# Substitutions in an antibody Fv against a DUF1127 protein

The target was a DUF1127 domain-containing protein from Rhodobacterales.

Target sequence: MAIASNITTTNAGAFDRIQAAFRALSERVAQYKVYRATINELQELSNRELADLGISRSMIKRLAYEAAYEH

Starting Fv, with heavy (HC) and light (LC) chains each numbered sequentially: VH: EVHLVESGGALVKPGGSLKLSCAASGFTFRVFRMSWVRQTPDKRLEWVATISPYGKKKYYPDSVKGQFTISRDNAKNTLYLQMSSLKSEDTAMYYCSITRFYGALYWGQGTSVTVSS VL: DVLMTQTPLSLPVSLGDQASISCKSSQSLVDSDGDTTLEWYLQKPGQSPKLLVYKVSNRFSGVPDRFSGSGSGTDFTLKISRVEAEDLGTYYCFQGTRETSAFGGGTKLEIK

Predicted structure:
Amino acid sequence: MAIASNITTTNAGAFDRIQAAFRALSERVAQYKVYRATINELQELSNRELADLGISRSMIKRLAYEAAYEH
Amino acid sequence: EVHLVESGGALVKPGGSLKLSCAASGFTFRVFRMSWVRQTPDKRLEWVATISPYGKKKYYPDSVKGQFTISRDNAKNTLYLQMSSLKSEDTAMYYCSITRFYGALYWGQGTSVTVSS
Amino acid sequence: DVLMTQTPLSLPVSLGDQASISCKSSQSLVDSDGDTTLEWYLQKPGQSPKLLVYKVSNRFSGVPDRFSGSGSGTDFTLKISRVEAEDLGTYYCFQGTRETSAFGGGTKLEIK
């Protein structure tokens, strides 16, 4: 009884840490996907379209980073 | 062609509530910060709210903090401003605007809010 | 917080004149990246404001080259080399950070 309870509690705690790690990883992957998608969308714009948004091509990564990671 | 169209402005009594909307098109809405700026009858401009691209960060001046709430729906390309406990000094034309990092690249045509007894 | 003081409040001109509008901030507008976050807006009669100049001296897309911004630190100037009828309206200076923003009180450019 006590040994099984301790084993069950230890496995539940380890399982929770593993689930938290996967959740953290999934969040980082989702953020990177937003970052990449935003870069791809902005890179498809012409220089005129970017200028009309007040953006140079050098700003694209910064805007995508801020959209994905929201500082 | 960037388009921003505000709506929801009305005449309200002091203490009332109102929710403004801004429909956006012609650009990738989810990439940009969005802001609300108001113009009072004396033509002064006052920034009242900014929201990050996915809504995790919201910023307000002390004058409206706790009174206004900015929000956005990226699936609908729509920006919102929920206003509560309205006072006569909140009477203004309310503009939505596109913000890269700060400022107001493009402005809508505005929606008028009048707070009067 | 940053106070933005514009002078003059009203600037009567004749078409073809040069116009000069001053904006002074209560503290330096240089951000942590070394950028000066000073902008100029024009609101023509019956219209919403429009961006003219960002980062002190950079004209926004479609802004004529008769508009020029200059300045540093706390003192900034917008010049219009030859005023045209389409330039009439109210000019606002502006500063911002990611967390806060402030406008100047405005300068009305109008015909004498």

All structures and outcomes were computed predictions, and none was measured in the laboratory.

## HC K57S + HC R100F + LC F60Y

HC K57 grazed target E70 and H71, HC R100 hydrogen-bonded to the target G54 backbone, and LC F60 lay against target D52 and G54. Should these substitutions be adopted, the prediction ran, the target would be held more weakly. No reliable complex emerged to explain why.

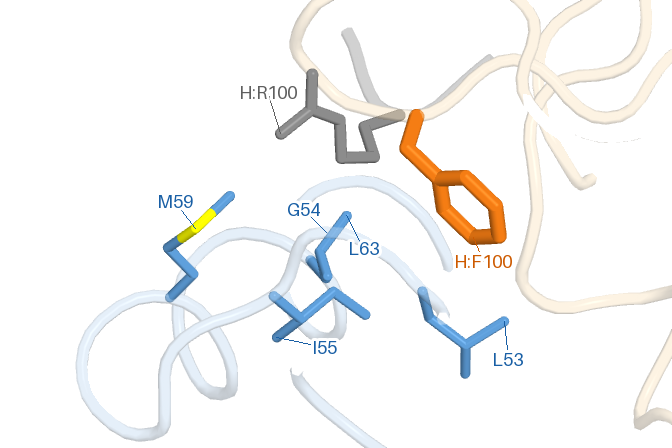
HC R100F overlaid on the baseline pose near target L53, G54 and I55, with the old side chain gray, the new one orange and the target blue. Throughout, dashed lines are the polar contacts of just the one model drawn; the discussion ignores those that don't recur across predictions.

## HC K57Y + HC L105W + LC S61Y

Besides replacing HC K57, this mutant enlarged HC L105, which contacted target L53, and LC S61, which hydrogen-bonded to target D52. Carrying these aromatics, the binder was expected to attach less firmly. Its placement was uncertain, leaving crowding as only a possible cause.

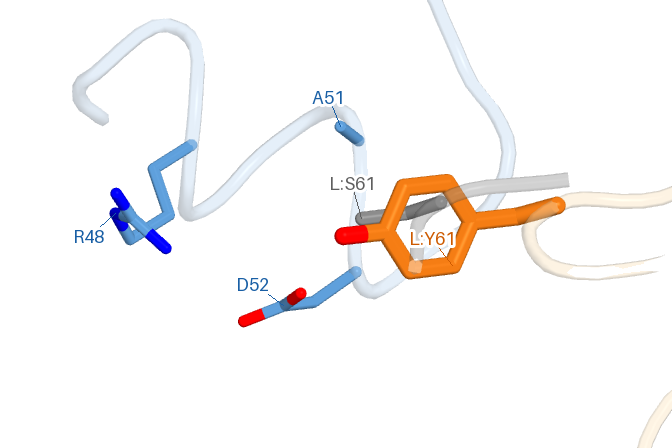
LC S61Y with target R48, A51 and D52.

## HC F101V + HC Y106W + LC R98G

HC F101 rested on target R62, L63 and E66, and HC Y106 bonded to the target D52 backbone. LC R98 formed a salt bridge with target E66 but sat near the like-charged target R62. The mutant was dropped as a weaker predicted binder. With no dependable structure, no single substitution could be blamed.

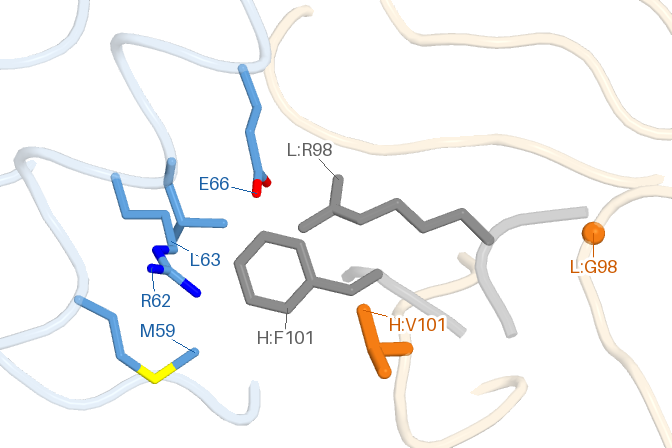
HC F101V and LC R98G with target R62, L63 and E66.

## HC Y54W + LC F60L + LC R98F

HC Y54 contacted target V34 and A67, and its backbone bonded to target E70. LC F60 and LC R98 bordered target D52 and E66, respectively. Against the baseline, the mutant lost on predicted affinity. Its binding geometry was unresolved, as was the cause.

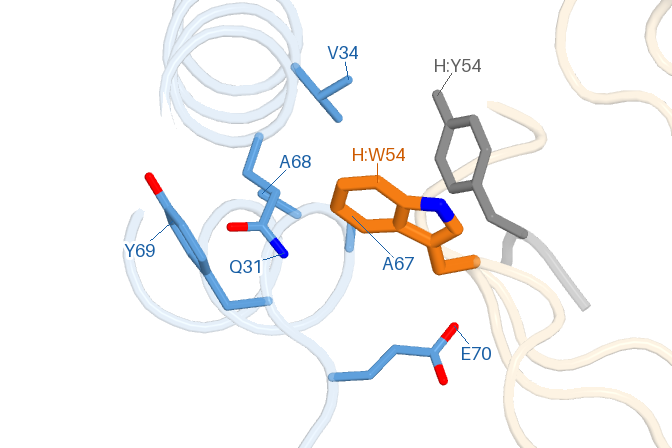
HC Y54W with target V34, A67 and E70.

## HC P53V

HC P53, in CDR-H2, sat against target A67. With valine adopted here, the target was predicted to be held more weakly. No trustworthy pose was found, although this loop may have depended on proline's rigidity in the starting sequence.

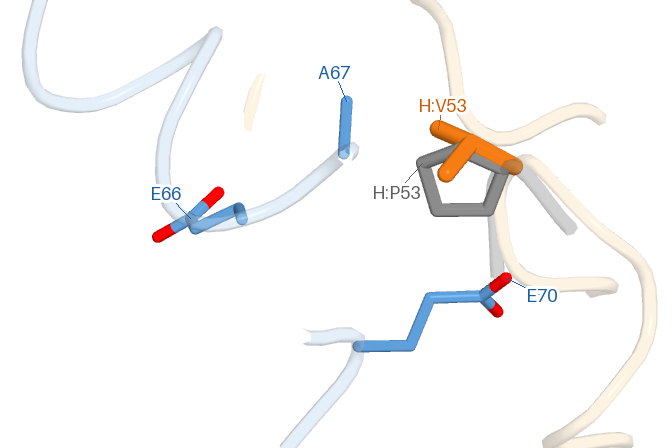
HC P53V with target E66, A67 and E70.

## HC V31T + HC P53M + HC K56R

HC V31 touched target T38, HC P53 touched target A67, and HC K56 lay along target E70, bonding to it through the backbone. Carrying these substitutions, the binder was modelled to attach less firmly. The complex was too uncertain to interpret, and the starting design remained the baseline.

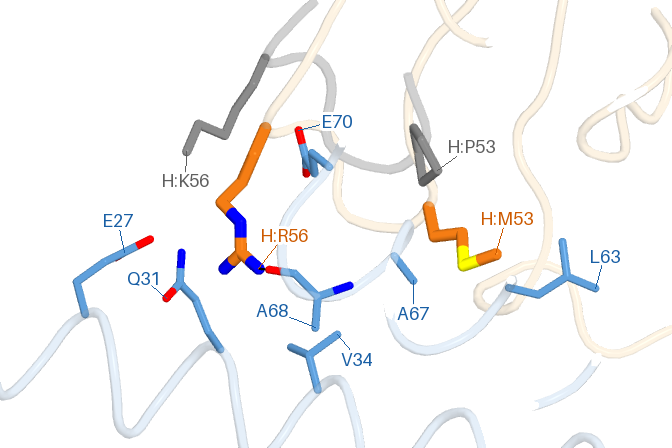
HC K56R and HC P53M with target V34, A67 and E70.

## HC Y54R + HC K56M + HC F101Y

HC Y54 and HC K56 flanked target E70, while HC F101 in CDR-H3 covered target R62, L63 and E66. The mutant proved a keeper, with far better predicted binding, and became the baseline.

HC R54 stretched along target A67 through E70, keeping its backbone bond and adding a hydrogen bond to the target E70 backbone. HC M56 lay against target E70 and H71, and HC Y101 hydrogen-bonded to target R62. Meanwhile, HC V31 and HC P53 loosened, and LC D33 lost its salt bridge to target R62. Long, flexible side chains may have suited the target's C-terminal tail, but the three contributions could not be separated.

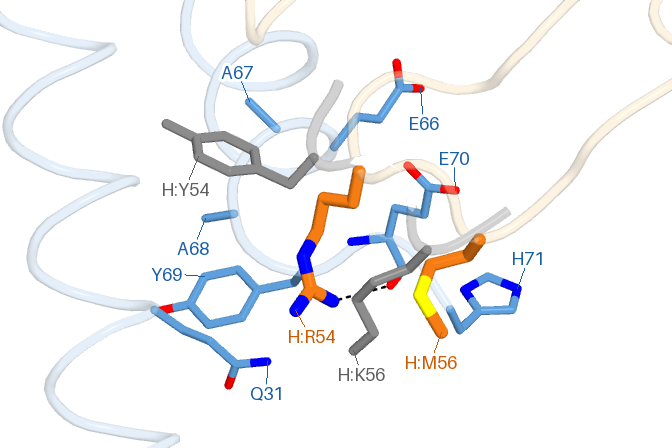
HC Y54R and HC K56M with target A67 through H71.

## HC R100L

HC R100 now contacted target G54 and M59, still bonding to the former's backbone. Against the baseline, the leucine mutant lost on computed affinity. HC L100 only skimmed target G54, M59 and L63, so it apparently gave up a hydrogen bond without gaining close packing in this setting.

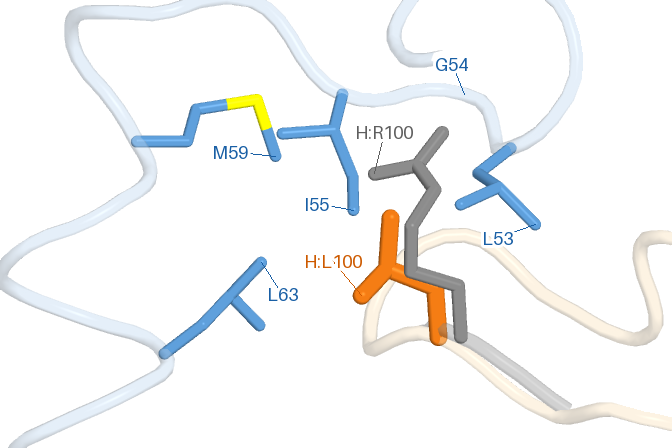
HC R100L with target G54, M59 and L63.

## HC V31I + HC M56Y + LC F60Y

HC V31 lightly touched target T38, L42, L63 and A67, HC M56 met target E70 and H71, and LC F60 brushed target A51, D52 and G54. Were these substitutions adopted, the target was expected to be held far more weakly.

HC I31 settled against target T38, L42 and A67, HC Y56 bonded through its backbone to target E70, and LC Y60 bonded to the target D52 backbone. However, HC R54 and HC R100 lost their bonds to the target backbone, and HC Y106 lost its packing against target D52. The larger side chains may have won local contacts by displacing more useful ones.

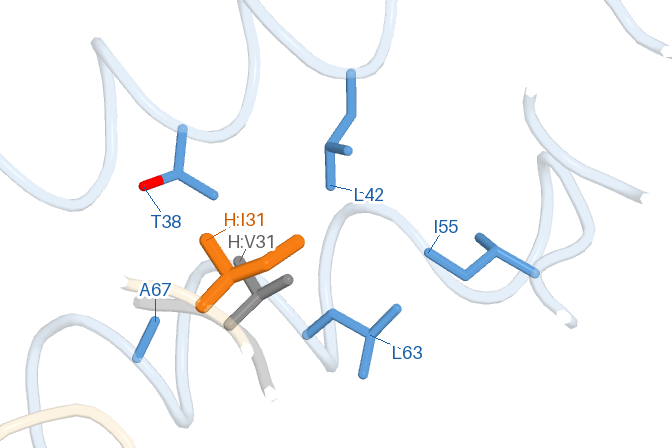
HC V31I with target T38, L42 and A67.

## LC S61M

The hydroxyl of LC S61 could hydrogen-bond to target D52, as it did in the baseline. Carrying methionine instead, the binder was predicted to attach less firmly. LC M61 leaned on target A51 and D52, but nonpolar contact was probably a poor exchange beside a carboxylate.

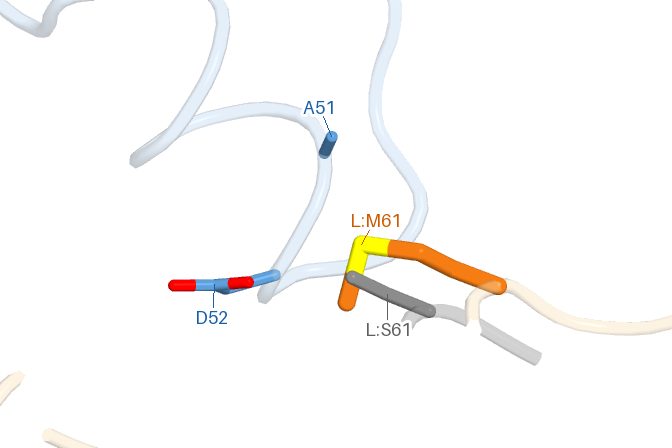
LC S61M with target A51 and D52.

## HC R30S + HC S52G + HC Y106F

HC R30 bonded to target T38 and formed a salt bridge with target E41. HC S52 bonded to target E70, and HC Y106 to the target D52 backbone. This mutant was discarded, its predicted binding far worse. No credible pose resulted, but removing polar groups from widely separated sites plausibly loosened the whole interface.

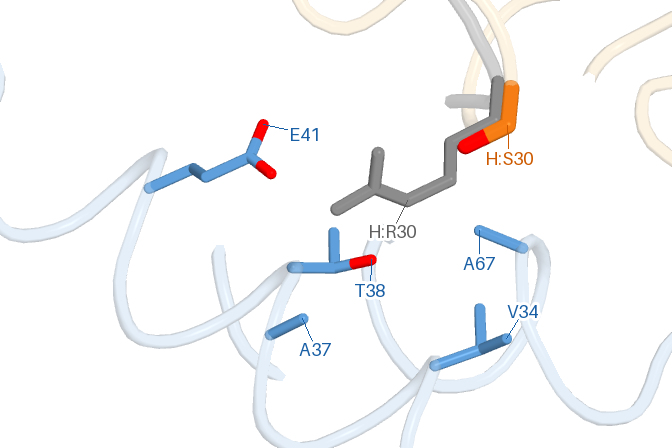
HC R30S overlaid on the baseline pose near target T38 and E41.

## HC P53V + HC Y102N + HC A104R

HC P53 by now only grazed target A67 and E70, while HC Y102 and HC A104 had no consistent target contact. Against the baseline, the mutant won on predicted affinity, and all three substitutions were carried forward.

HC V53 nestled against target E66 and E70, HC N102 brushed target G54, and HC R104 brushed target D52. HC V31 gained contact with target L63, whereas HC R100 and LC S61 lost their hydrogen bonds and HC Y106 its packing against target D52. These mixed changes did not clearly explain the gain. Valine's different fate here could have reflected the remodelled CDR-H2 or the accompanying substitutions.

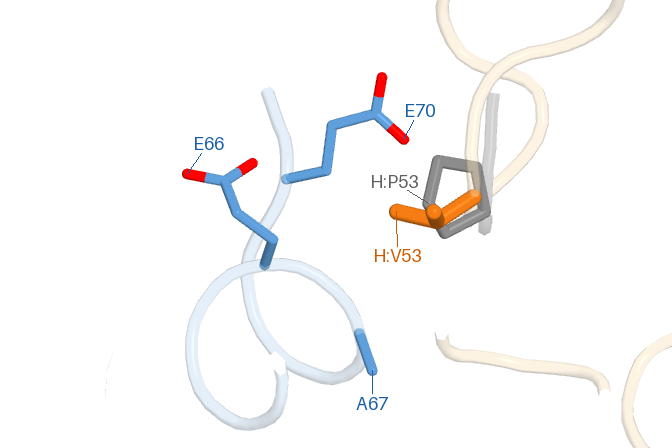
HC P53V with target E66, A67 and E70.

## HC F32T + HC R54K + HC G55Y

HC F32 lay against target L53 and I55, HC R54 followed the target's tail, and HC G55 just reached target E70. Should these substitutions be adopted, the modelling indicated, the target would be held far more weakly. No reliable structure emerged. Possible causes included lost hydrophobic cover, lysine's more limited hydrogen bonding and loop strain from replacing glycine.

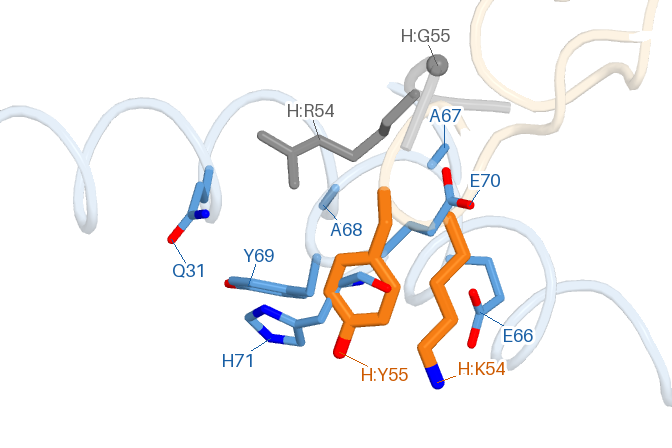
HC R54K and HC G55Y overlaid on the baseline pose near target A67 through E70.

## HC V31F + HC R54H + HC R104N

HC V31 contacted target L63, HC R54 spanned target A67 through E70, and HC R104 grazed target D52. Carrying these substitutions, the binder was expected to attach far less firmly. Its position was uncertain, though histidine may have lacked arginine's reach, or phenylalanine may have crowded the target.

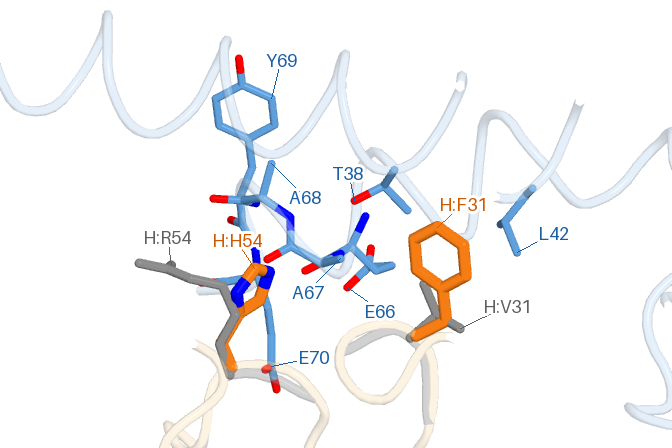
HC R54H and HC V31F overlaid on the baseline pose near target T38, L42, A67 and E70.

## HC R100L

In the current baseline, HC R100 had no persistent target contact. The leucine mutant was kept as a better predicted binder and became the baseline.

HC L100 pressed against target L53. HC Y101 gained a main-chain hydrogen bond with that residue and took over contact with target I55 from HC F32, while HC T28 reached target L42. The same substitution had lowered predicted affinity when arginine still bonded to target G54. With that bond already gone, leucine probably cost little and allowed closer hydrophobic packing.

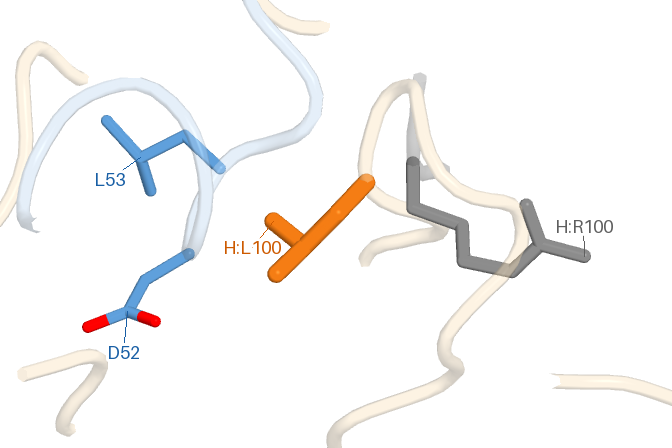
HC R100L with target D52 and L53.

## HC F32Y + HC S52G + HC Y101F

HC F32 touched target L53, and HC S52 bonded to target E70. HC Y101 covered target G54, I55, M59 and L63 and bonded to the target L53 backbone. Against the baseline, the mutant lost on predicted affinity.

HC Y32 bonded to the target L53 backbone and HC F27 gained contact with that residue, while HC F101 kept its packing but lost the main-chain bond. HC G52 and HC M56 let go of target E70, and HC N102 lost a bond to the target D52 backbone. These losses probably outweighed the gains.

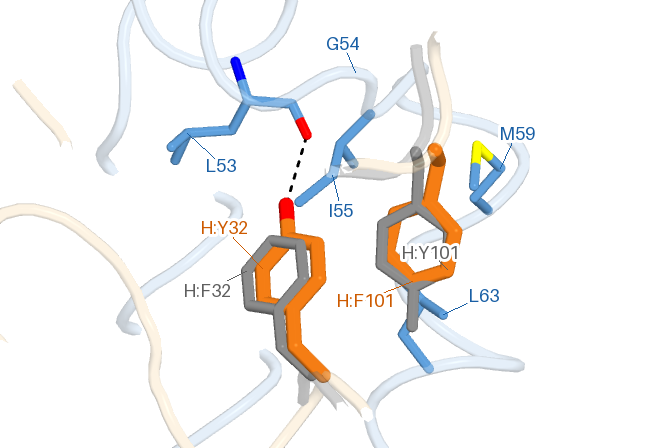
HC Y101F and HC F32Y with target L53, I55, M59 and L63.

## The final design

The best design carried HC P53V + Y54R + K56M + R100L + F101Y + Y102N + A104R, with the LC unchanged. Its interface was confidently modelled, and its predicted binding was far better than at the start.

Final sequence: VH: EVHLVESGGALVKPGGSLKLSCAASGFTFRVFRMSWVRQTPDKRLEWVATISVRGMKKYYPDSVKGQFTISRDNAKNTLYLQMSSLKSEDTAMYYCSITLYNGRLYWGQGTSVTVSS VL: DVLMTQTPLSLPVSLGDQASISCKSSQSLVDSDGDTTLEWYLQKPGQSPKLLVYKVSNRFSGVPDRFSGSGSGTDFTLKISRVEAEDLGTYYCFQGTRETSAFGGGTKLEIK

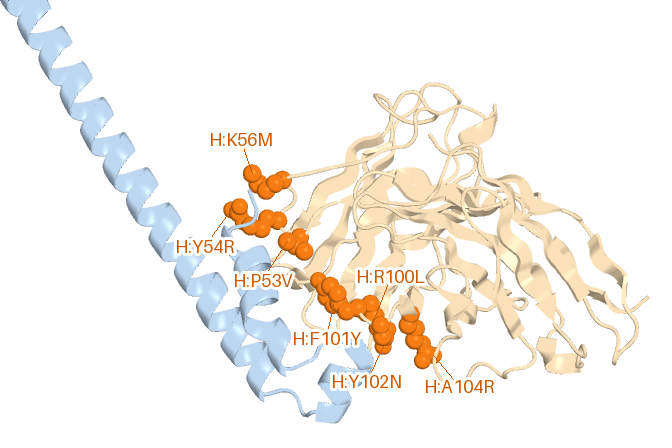
The final complex, with the target pale blue, the binder pale orange and substituted side chains as orange spheres.

## What the predictions favored

The heavy chain carried the final interface. At the target's tail, the predictions favored arginine at HC 54 to bond to the backbone of target A68 and E70, a small hydroxyl at HC 52 for target E70, and nonpolar HC V53 and M56 alongside. Around target L53, I55, M59 and L63, they favored hydrophobic cover from HC V31, F32, L100 and Y101, with polar HC N102 bonding to the backbone of target A51 and D52. Target T38 and E41 were met by positively charged HC R30, assisted at target E41 by the hydroxyl of HC T28.

The predictions disfavored combinations that replaced HC R54, removed the HC S52 hydroxyl or enlarged HC V31, although none of these changes was tested alone. They also disfavored trading a working hydrogen bond for nonpolar contact. Leucine at HC 100 was favored only once arginine there had lost its partner.